Side-chain edits in a minibinder against a Streptomyces tail assembly chaperone

The target is a tail assembly chaperone from Streptomyces, or possibly one domain of it, with this sequence: MAILDFKALLAEAEKAPALELKGLKGETIKLRRFENLPGADFKSVLKYIDIIQSEKVSEEGKIDAMDKCLVAAADKKDGLRDALDKLPMSARNQVFTAWMEEGEAGNS

Its site is almost entirely helical. Nonpolar residues such as F34, F42, V45, L46, I49, I52, F96, W99 and M100 lie alongside the polar Q53, N93 and T97 and the acidic E35, E101 and E104.

The starting design is a minibinder of 66 residues: MEAELRRLLPMLRARRAARPSRLISRLIEEIEGHLEDIRRTGGRLTDHEEGRILFSMFKADMFLSQ

Backbone model:
């Protein structure tokens, strides 16, 4: 009989992030794959994709929701939030697209 | 939910034929897997399973709108 160790399972899920970013202070920020998100972050992402798809929300509001998806996925949420706040909308959209593509445009 | 997945699948397959990529192939596999899960459970999905399907559908819509 094998014993399942939830800490080991979580650690394995964290070893292959969807995307790695270099933060403004040189730190590595890891964005988890959607399927590997803890429950609260998982639900947050679902809420924000509803906003992204809404016809009632401005383009800037959709980009703000995309930022929130990224922060929900991040291991270093404050560092990512600070970095995104300093980027133009096009760059923030670019990061979100890269996260959805799971590194397809880069090193996956 | 099942109907939307079945609508998206041929569109994604056409896109893959035109511009192959790991992303489109993985997404097609995800959606095929979701359809099998719906069949296997008789449509009785957990909240987590539904969320994964919704996210896959969101990715498909975003990808196809490019």

It meets the target through its second and third helices. Each mutant is made from the best design so far and compared with it. All structures and effects described here are computed, and none is measured by experiment.

The edit F to R at position 58 ranks lower than the starting design. Binder F58, on helix 3, lies against target I49, I52, Q53, F96 and M100. With arginine there, the binder cannot be placed reliably on the target. A flexible, charged side chain is presumably a poor substitute for a flat ring in such nonpolar surroundings.

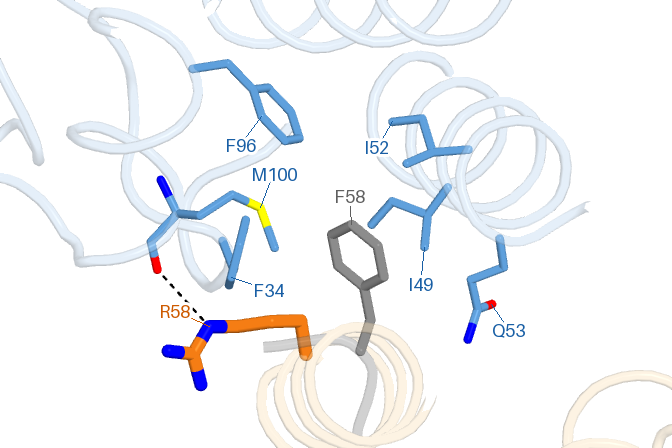
The edit F to R at position 58, with the old side chain in gray, the new one in orange and target residues, including I49, I52, F96 and M100, in blue. Each close-up shows one of several predicted models, with close polar atoms joined by dashes; some don't hold up in repeat predictions, and the text doesn't count them.

Changing G to I at position 51 is predicted to be damaging. This helix 3 glycine only grazes target F34, F42 and L46, and the mutant has no dependable modelled complex. Sparse contact around a glycine need not mean spare room: the helix may pass too close to the target to admit a branched side chain.

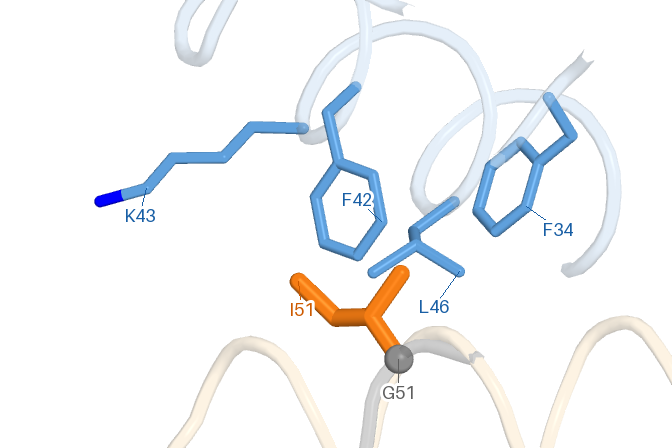
G to I at position 51, laid onto the earlier design's pose beside target F34, F42 and L46.

The mutant with R to L at position 52 ranks far higher. The arginine, on helix 3, rests against target E35, whereas leucine keeps that contact and adds F34 and F42. Elsewhere, binder R26 gains contact with target E104, and binder F55 with target M100. Arginine might seem the natural partner for a glutamate, but covering the two neighboring aromatic rings with a nonpolar side chain appears to be worth more. The edit is carried forward.

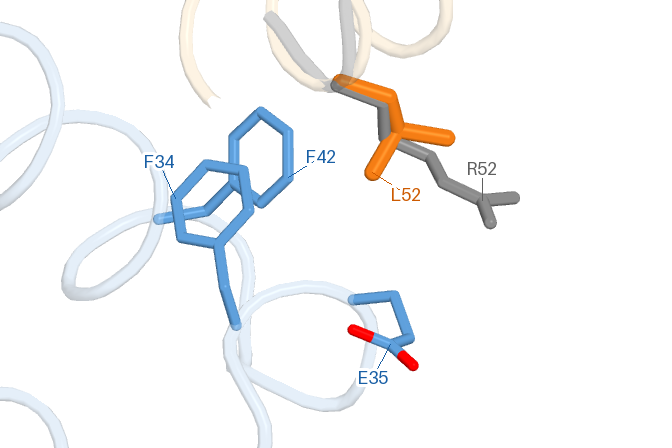
R to L at position 52, with target F34, E35 and F42.

R to N at position 22 is predicted to be tolerated, with essentially no change in rank. On helix 2, the arginine brushes target N107 and S108, and asparagine brushes only S108. There seems to be little to lose or gain at this edge of the site, and arginine stays.

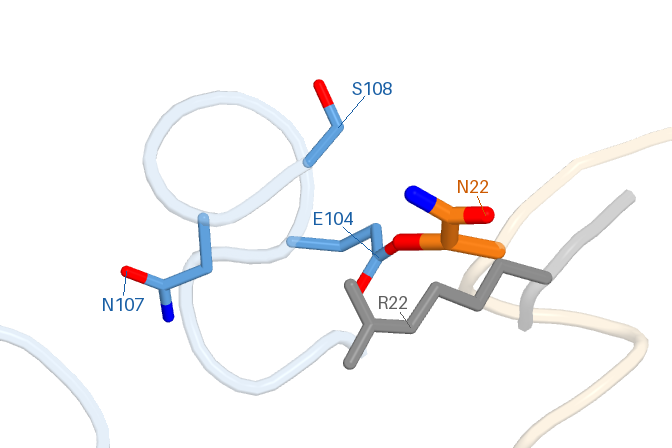
R to N at position 22, near target E104, N107 and S108.

For F to M at position 58, the predicted effect is strongly negative. The ring's contacts with target I49, I52, Q53, F96 and M100 give way to an uncertain placement of the whole binder. Methionine is nonpolar too, which suggests that this patch needs the breadth and rigidity of a ring as well.

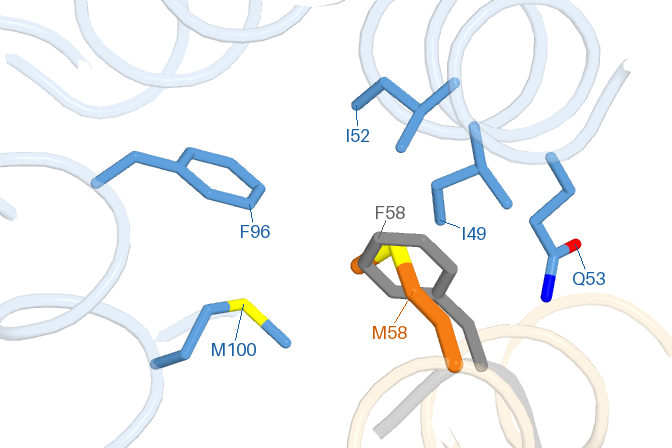
F to M at position 58, among target I49, I52, Q53, F96 and M100.

The edit D to I at position 61 ranks far lower. Binder D61, on helix 3, makes only glancing contact with target Q53, yet the mutant yields no trustworthy complex. Aspartate may suit that polar neighbor better than isoleucine does, but so faint a contact does not explain the size of the loss.

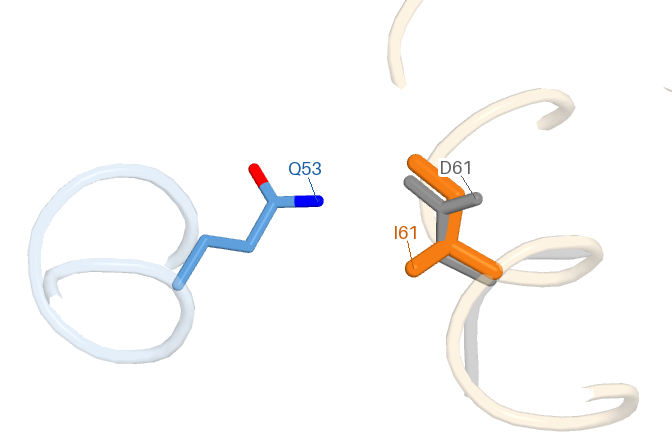
D to I at position 61, laid onto the earlier design's pose next to target Q53.

Changing F to L at position 55 is predicted to be very damaging. In the best design so far, this helix 3 phenylalanine nestles against target F34, V45, W99 and M100. With leucine, the model settles on no reliable arrangement. The smaller side chain probably cannot span the cluster, and it offers no aromatic surface to the target's rings.

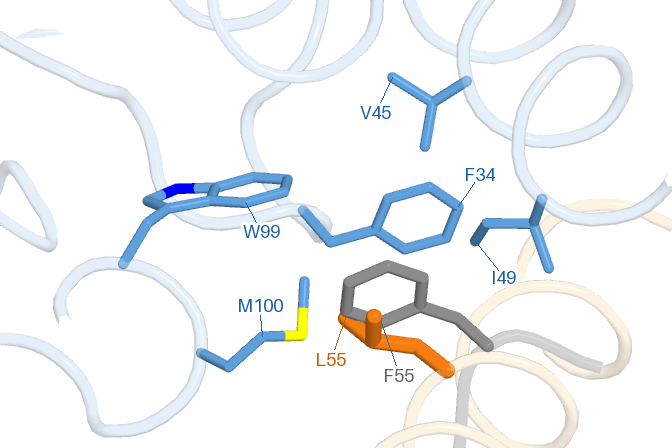
F to L at position 55, with target F34, V45, I49, W99 and M100.

With R to H at position 22, the rank is about the same. A light touch on target N107 and S108 is exchanged for an equally light one on E104. Neither side chain appears to contribute much, and the edit is not kept.

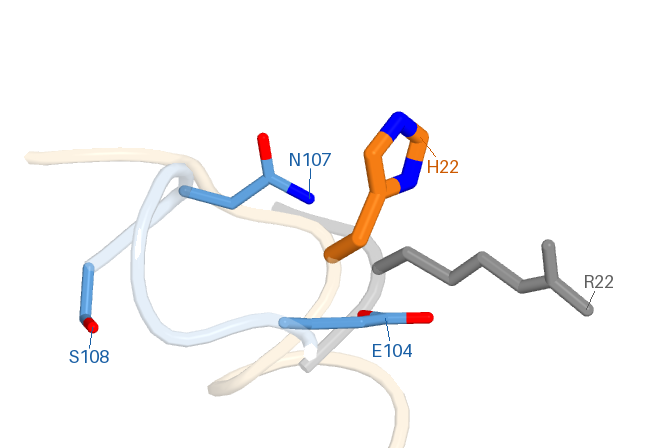
R to H at position 22, beside target E104, N107 and S108.

G to W at position 51 has a strongly negative predicted effect. Where glycine skims target F34, F42 and L46, the mutant must accommodate the largest side chain of all, and its position on the target becomes uncertain. As with isoleucine, the likely cause is crowding that keeps helix 3 from lying down on the site.

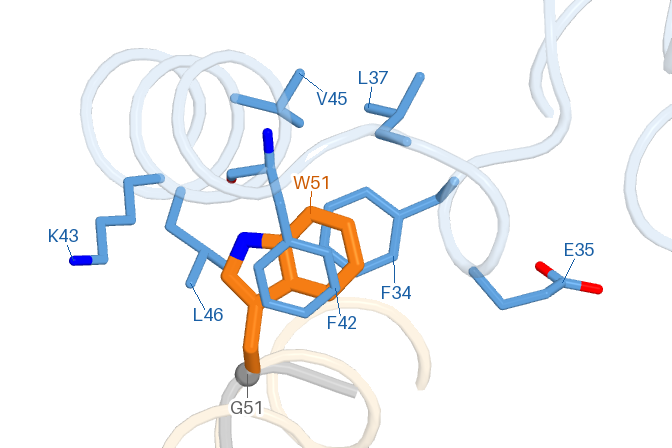
G to W at position 51, laid onto the earlier design's pose among target residues including F34, F42, V45 and L46.

The predicted effect of R to T at position 22 is neutral. Threonine gives up the arginine's marginal contacts with target N107 and S108 and finds no consistent partner. Elsewhere, binder M62 gains contact with target M100, binder F63 meets target E101 and E104, and binder R26 is no longer near the like charge of target R33. These shifts look helpful but leave the rank about where it is, so arginine is retained.

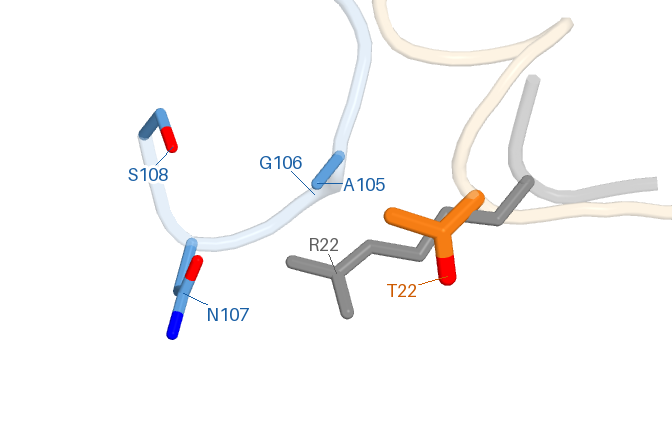
T replacing R at position 22, with target A105, G106, N107 and S108.

The mutant carrying G to Y at position 51 ranks lower. The binder adopts a different pose, in which the tyrosine lies against target I52 instead of the glycine's neighbors F34, F42 and L46. A reasonable inference is that the ring does not fit the original arrangement, and that its new contact fails to repay the displacement.

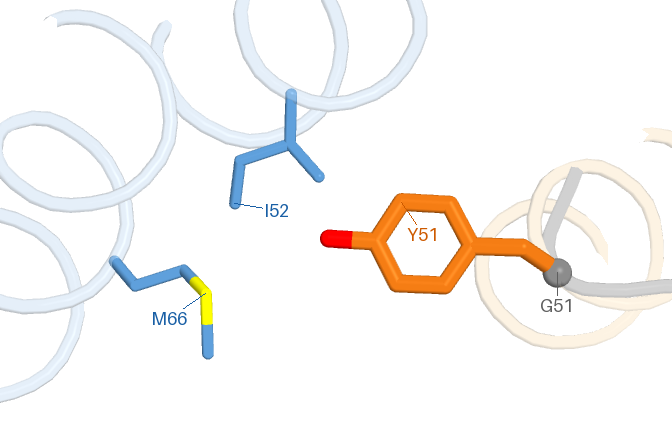
G to Y at position 51, with the old binder laid onto the new pose and target I52 and M66 drawn.

F to H at position 55 is predicted to be severely damaging. Phenylalanine contacts target F34, V45, W99 and M100, while the histidine mutant has no well-defined place on the target. Histidine is aromatic, but smaller and more polar. Together with the leucine result, this suggests that the position needs a ring that is both large and nonpolar.

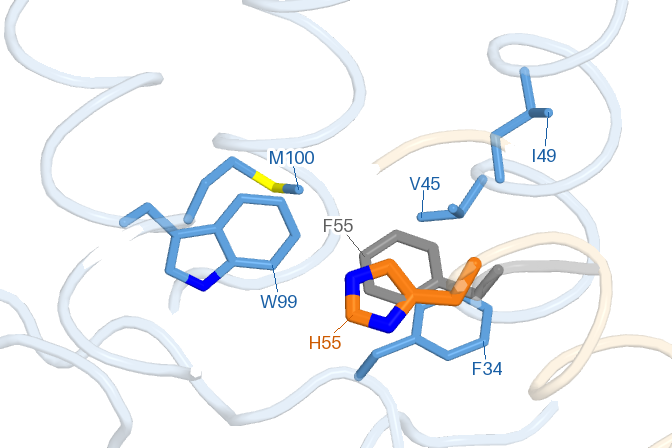
F to H at position 55, among target F34, V45, I49, W99 and M100.

The edit L to V at position 23 is predicted to be advantageous. Both side chains reach from helix 2 to target E101 and E104, so the differences lie elsewhere. Binder L27 now touches target E104, binder M62 and F63 touch target M100, and binder R26 is no longer close to target R33. The shorter valine may let its neighbors settle nearer the target, although similar shifts bring no gain with threonine at position 22, so the contacts are only a partial explanation. V23 joins L52 in the best design so far.

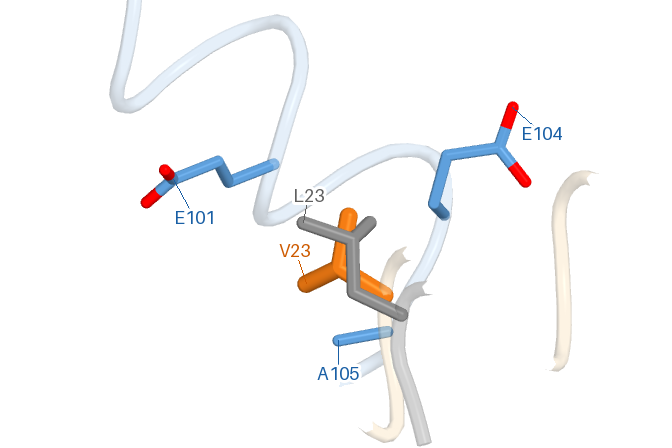
L to V at position 23, with target E101, E104 and A105.

With F to L at position 58, the design ranks far lower. Leucine still meets target I49, Q53, F96 and M100 but no longer reaches target I52, and a new contact between binder F63 and target E104 does not compensate. Leucine probably underfills the space occupied by the ring, even while touching most of the same residues.

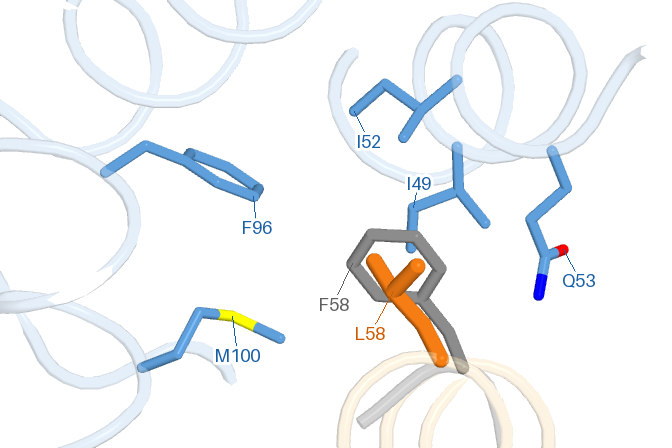
F to L at position 58, beside target I49, I52, Q53, F96 and M100.

R to K at position 26 leaves the rank essentially unchanged. On helix 2, lysine preserves the positive charge and the contact with target E104, and it also touches target A105 and hydrogen bonds to its backbone. Such a bond may gain little because it replaces bonds to water. The design keeps its arginine.

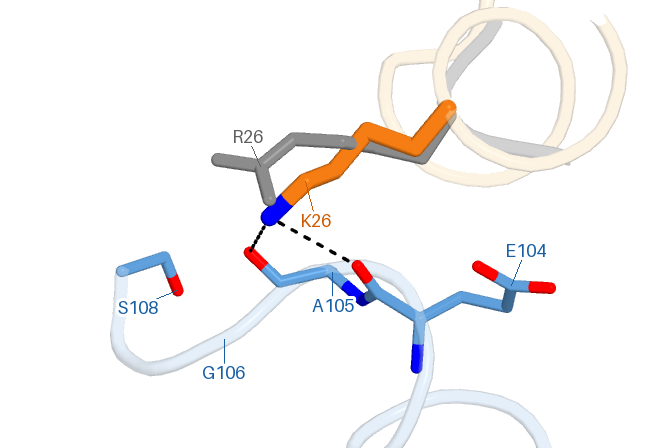
R to K at position 26, near target E104, A105, G106 and S108.

For F to Y at position 58, the predicted effect is negative. Tyrosine contacts the same target residues as phenylalanine, namely I49, I52, Q53, F96 and M100, but binder M62 loses its contact with target F96. The added hydroxyl may be costly to bury in this mostly nonpolar patch, or may disturb the packing nearby. Phenylalanine stays.

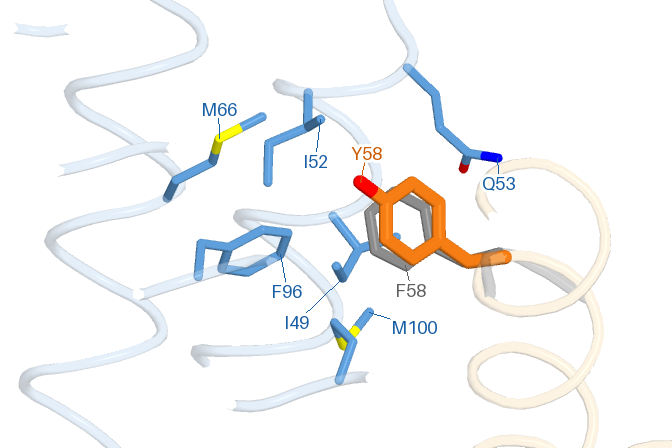
F to Y at position 58, with target I49, I52, Q53, M66, F96 and M100.

The mutant with M to Y at position 62 ranks higher. The methionine, on helix 3, lies against target F96 and M100. Tyrosine keeps both contacts, extends to target T97 and forms hydrogen bonds with N93 and T97, while binder R26 gains a hydrogen bond to the backbone of target E104. Tyrosine seems to suit this boundary between nonpolar and polar surface because both its ring and its hydroxyl can find partners. The edit is kept.

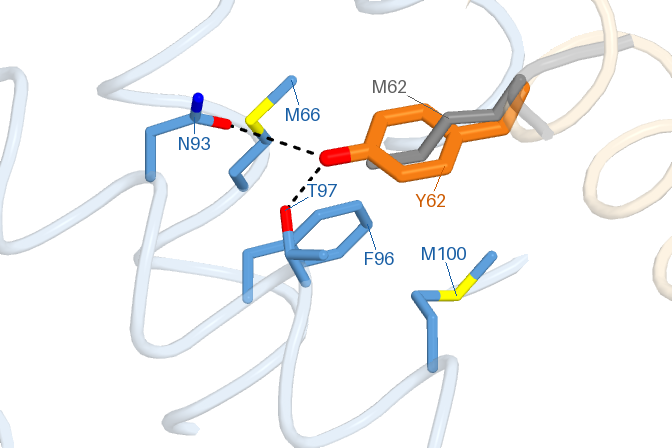
M to Y at position 62, with target M66, N93, F96, T97 and M100.

The best design overall combines R to L at position 52, L to V at position 23 and M to Y at position 62. It ranks far higher than the start, and its interface is predicted with confidence.

Its sequence is: MEAELRRLLPMLRARRAARPSRVISRLIEEIEGHLEDIRRTGGRLTDHEEGLILFSMFKADYFLSQ

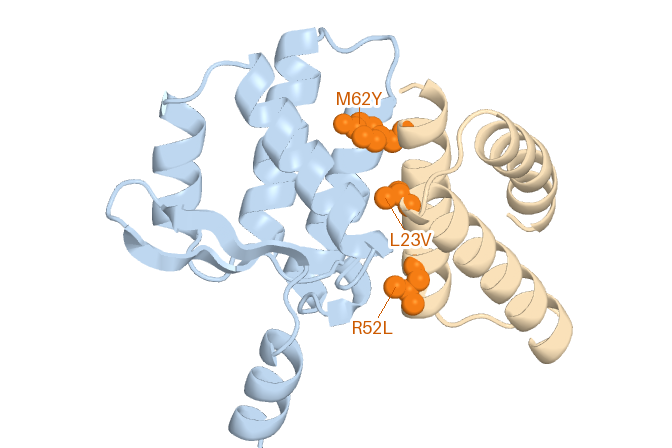
The whole final complex, with the target in pale blue, the binder in pale orange and the side chains that differ from the start as orange spheres.

Against this target, the predictions favor a binder whose third helix presents a closely fitted nonpolar face. Phenylalanines at positions 55 and 58 carry its center, the first against target F34, V45, I49, W99 and M100, the second against target I49, I52, Q53, F96 and M100. On one side, leucine is favored at position 52, where it covers target F34 and F42. On the other, tyrosine at position 62 combines nonpolar contact with hydrogen bonds to target N93 and T97. Glycine is preferred at position 51, as is aspartate at position 61, which hydrogen bonds to target Q53 in the final model.

Around target E101 and E104, the predictions favor valine over leucine at binder position 23. Positive side chains sit well here: position 26 accepts arginine or lysine, and binder K59 forms a modelled salt bridge with target E104, though no edit tests it. Position 22 tolerates every replacement tried. The changes the predictions disfavor are bulk at position 51, isoleucine in place of aspartate at position 61, and smaller, more flexible or more polar substitutes for the two central phenylalanines, even one as similar as tyrosine at position 58.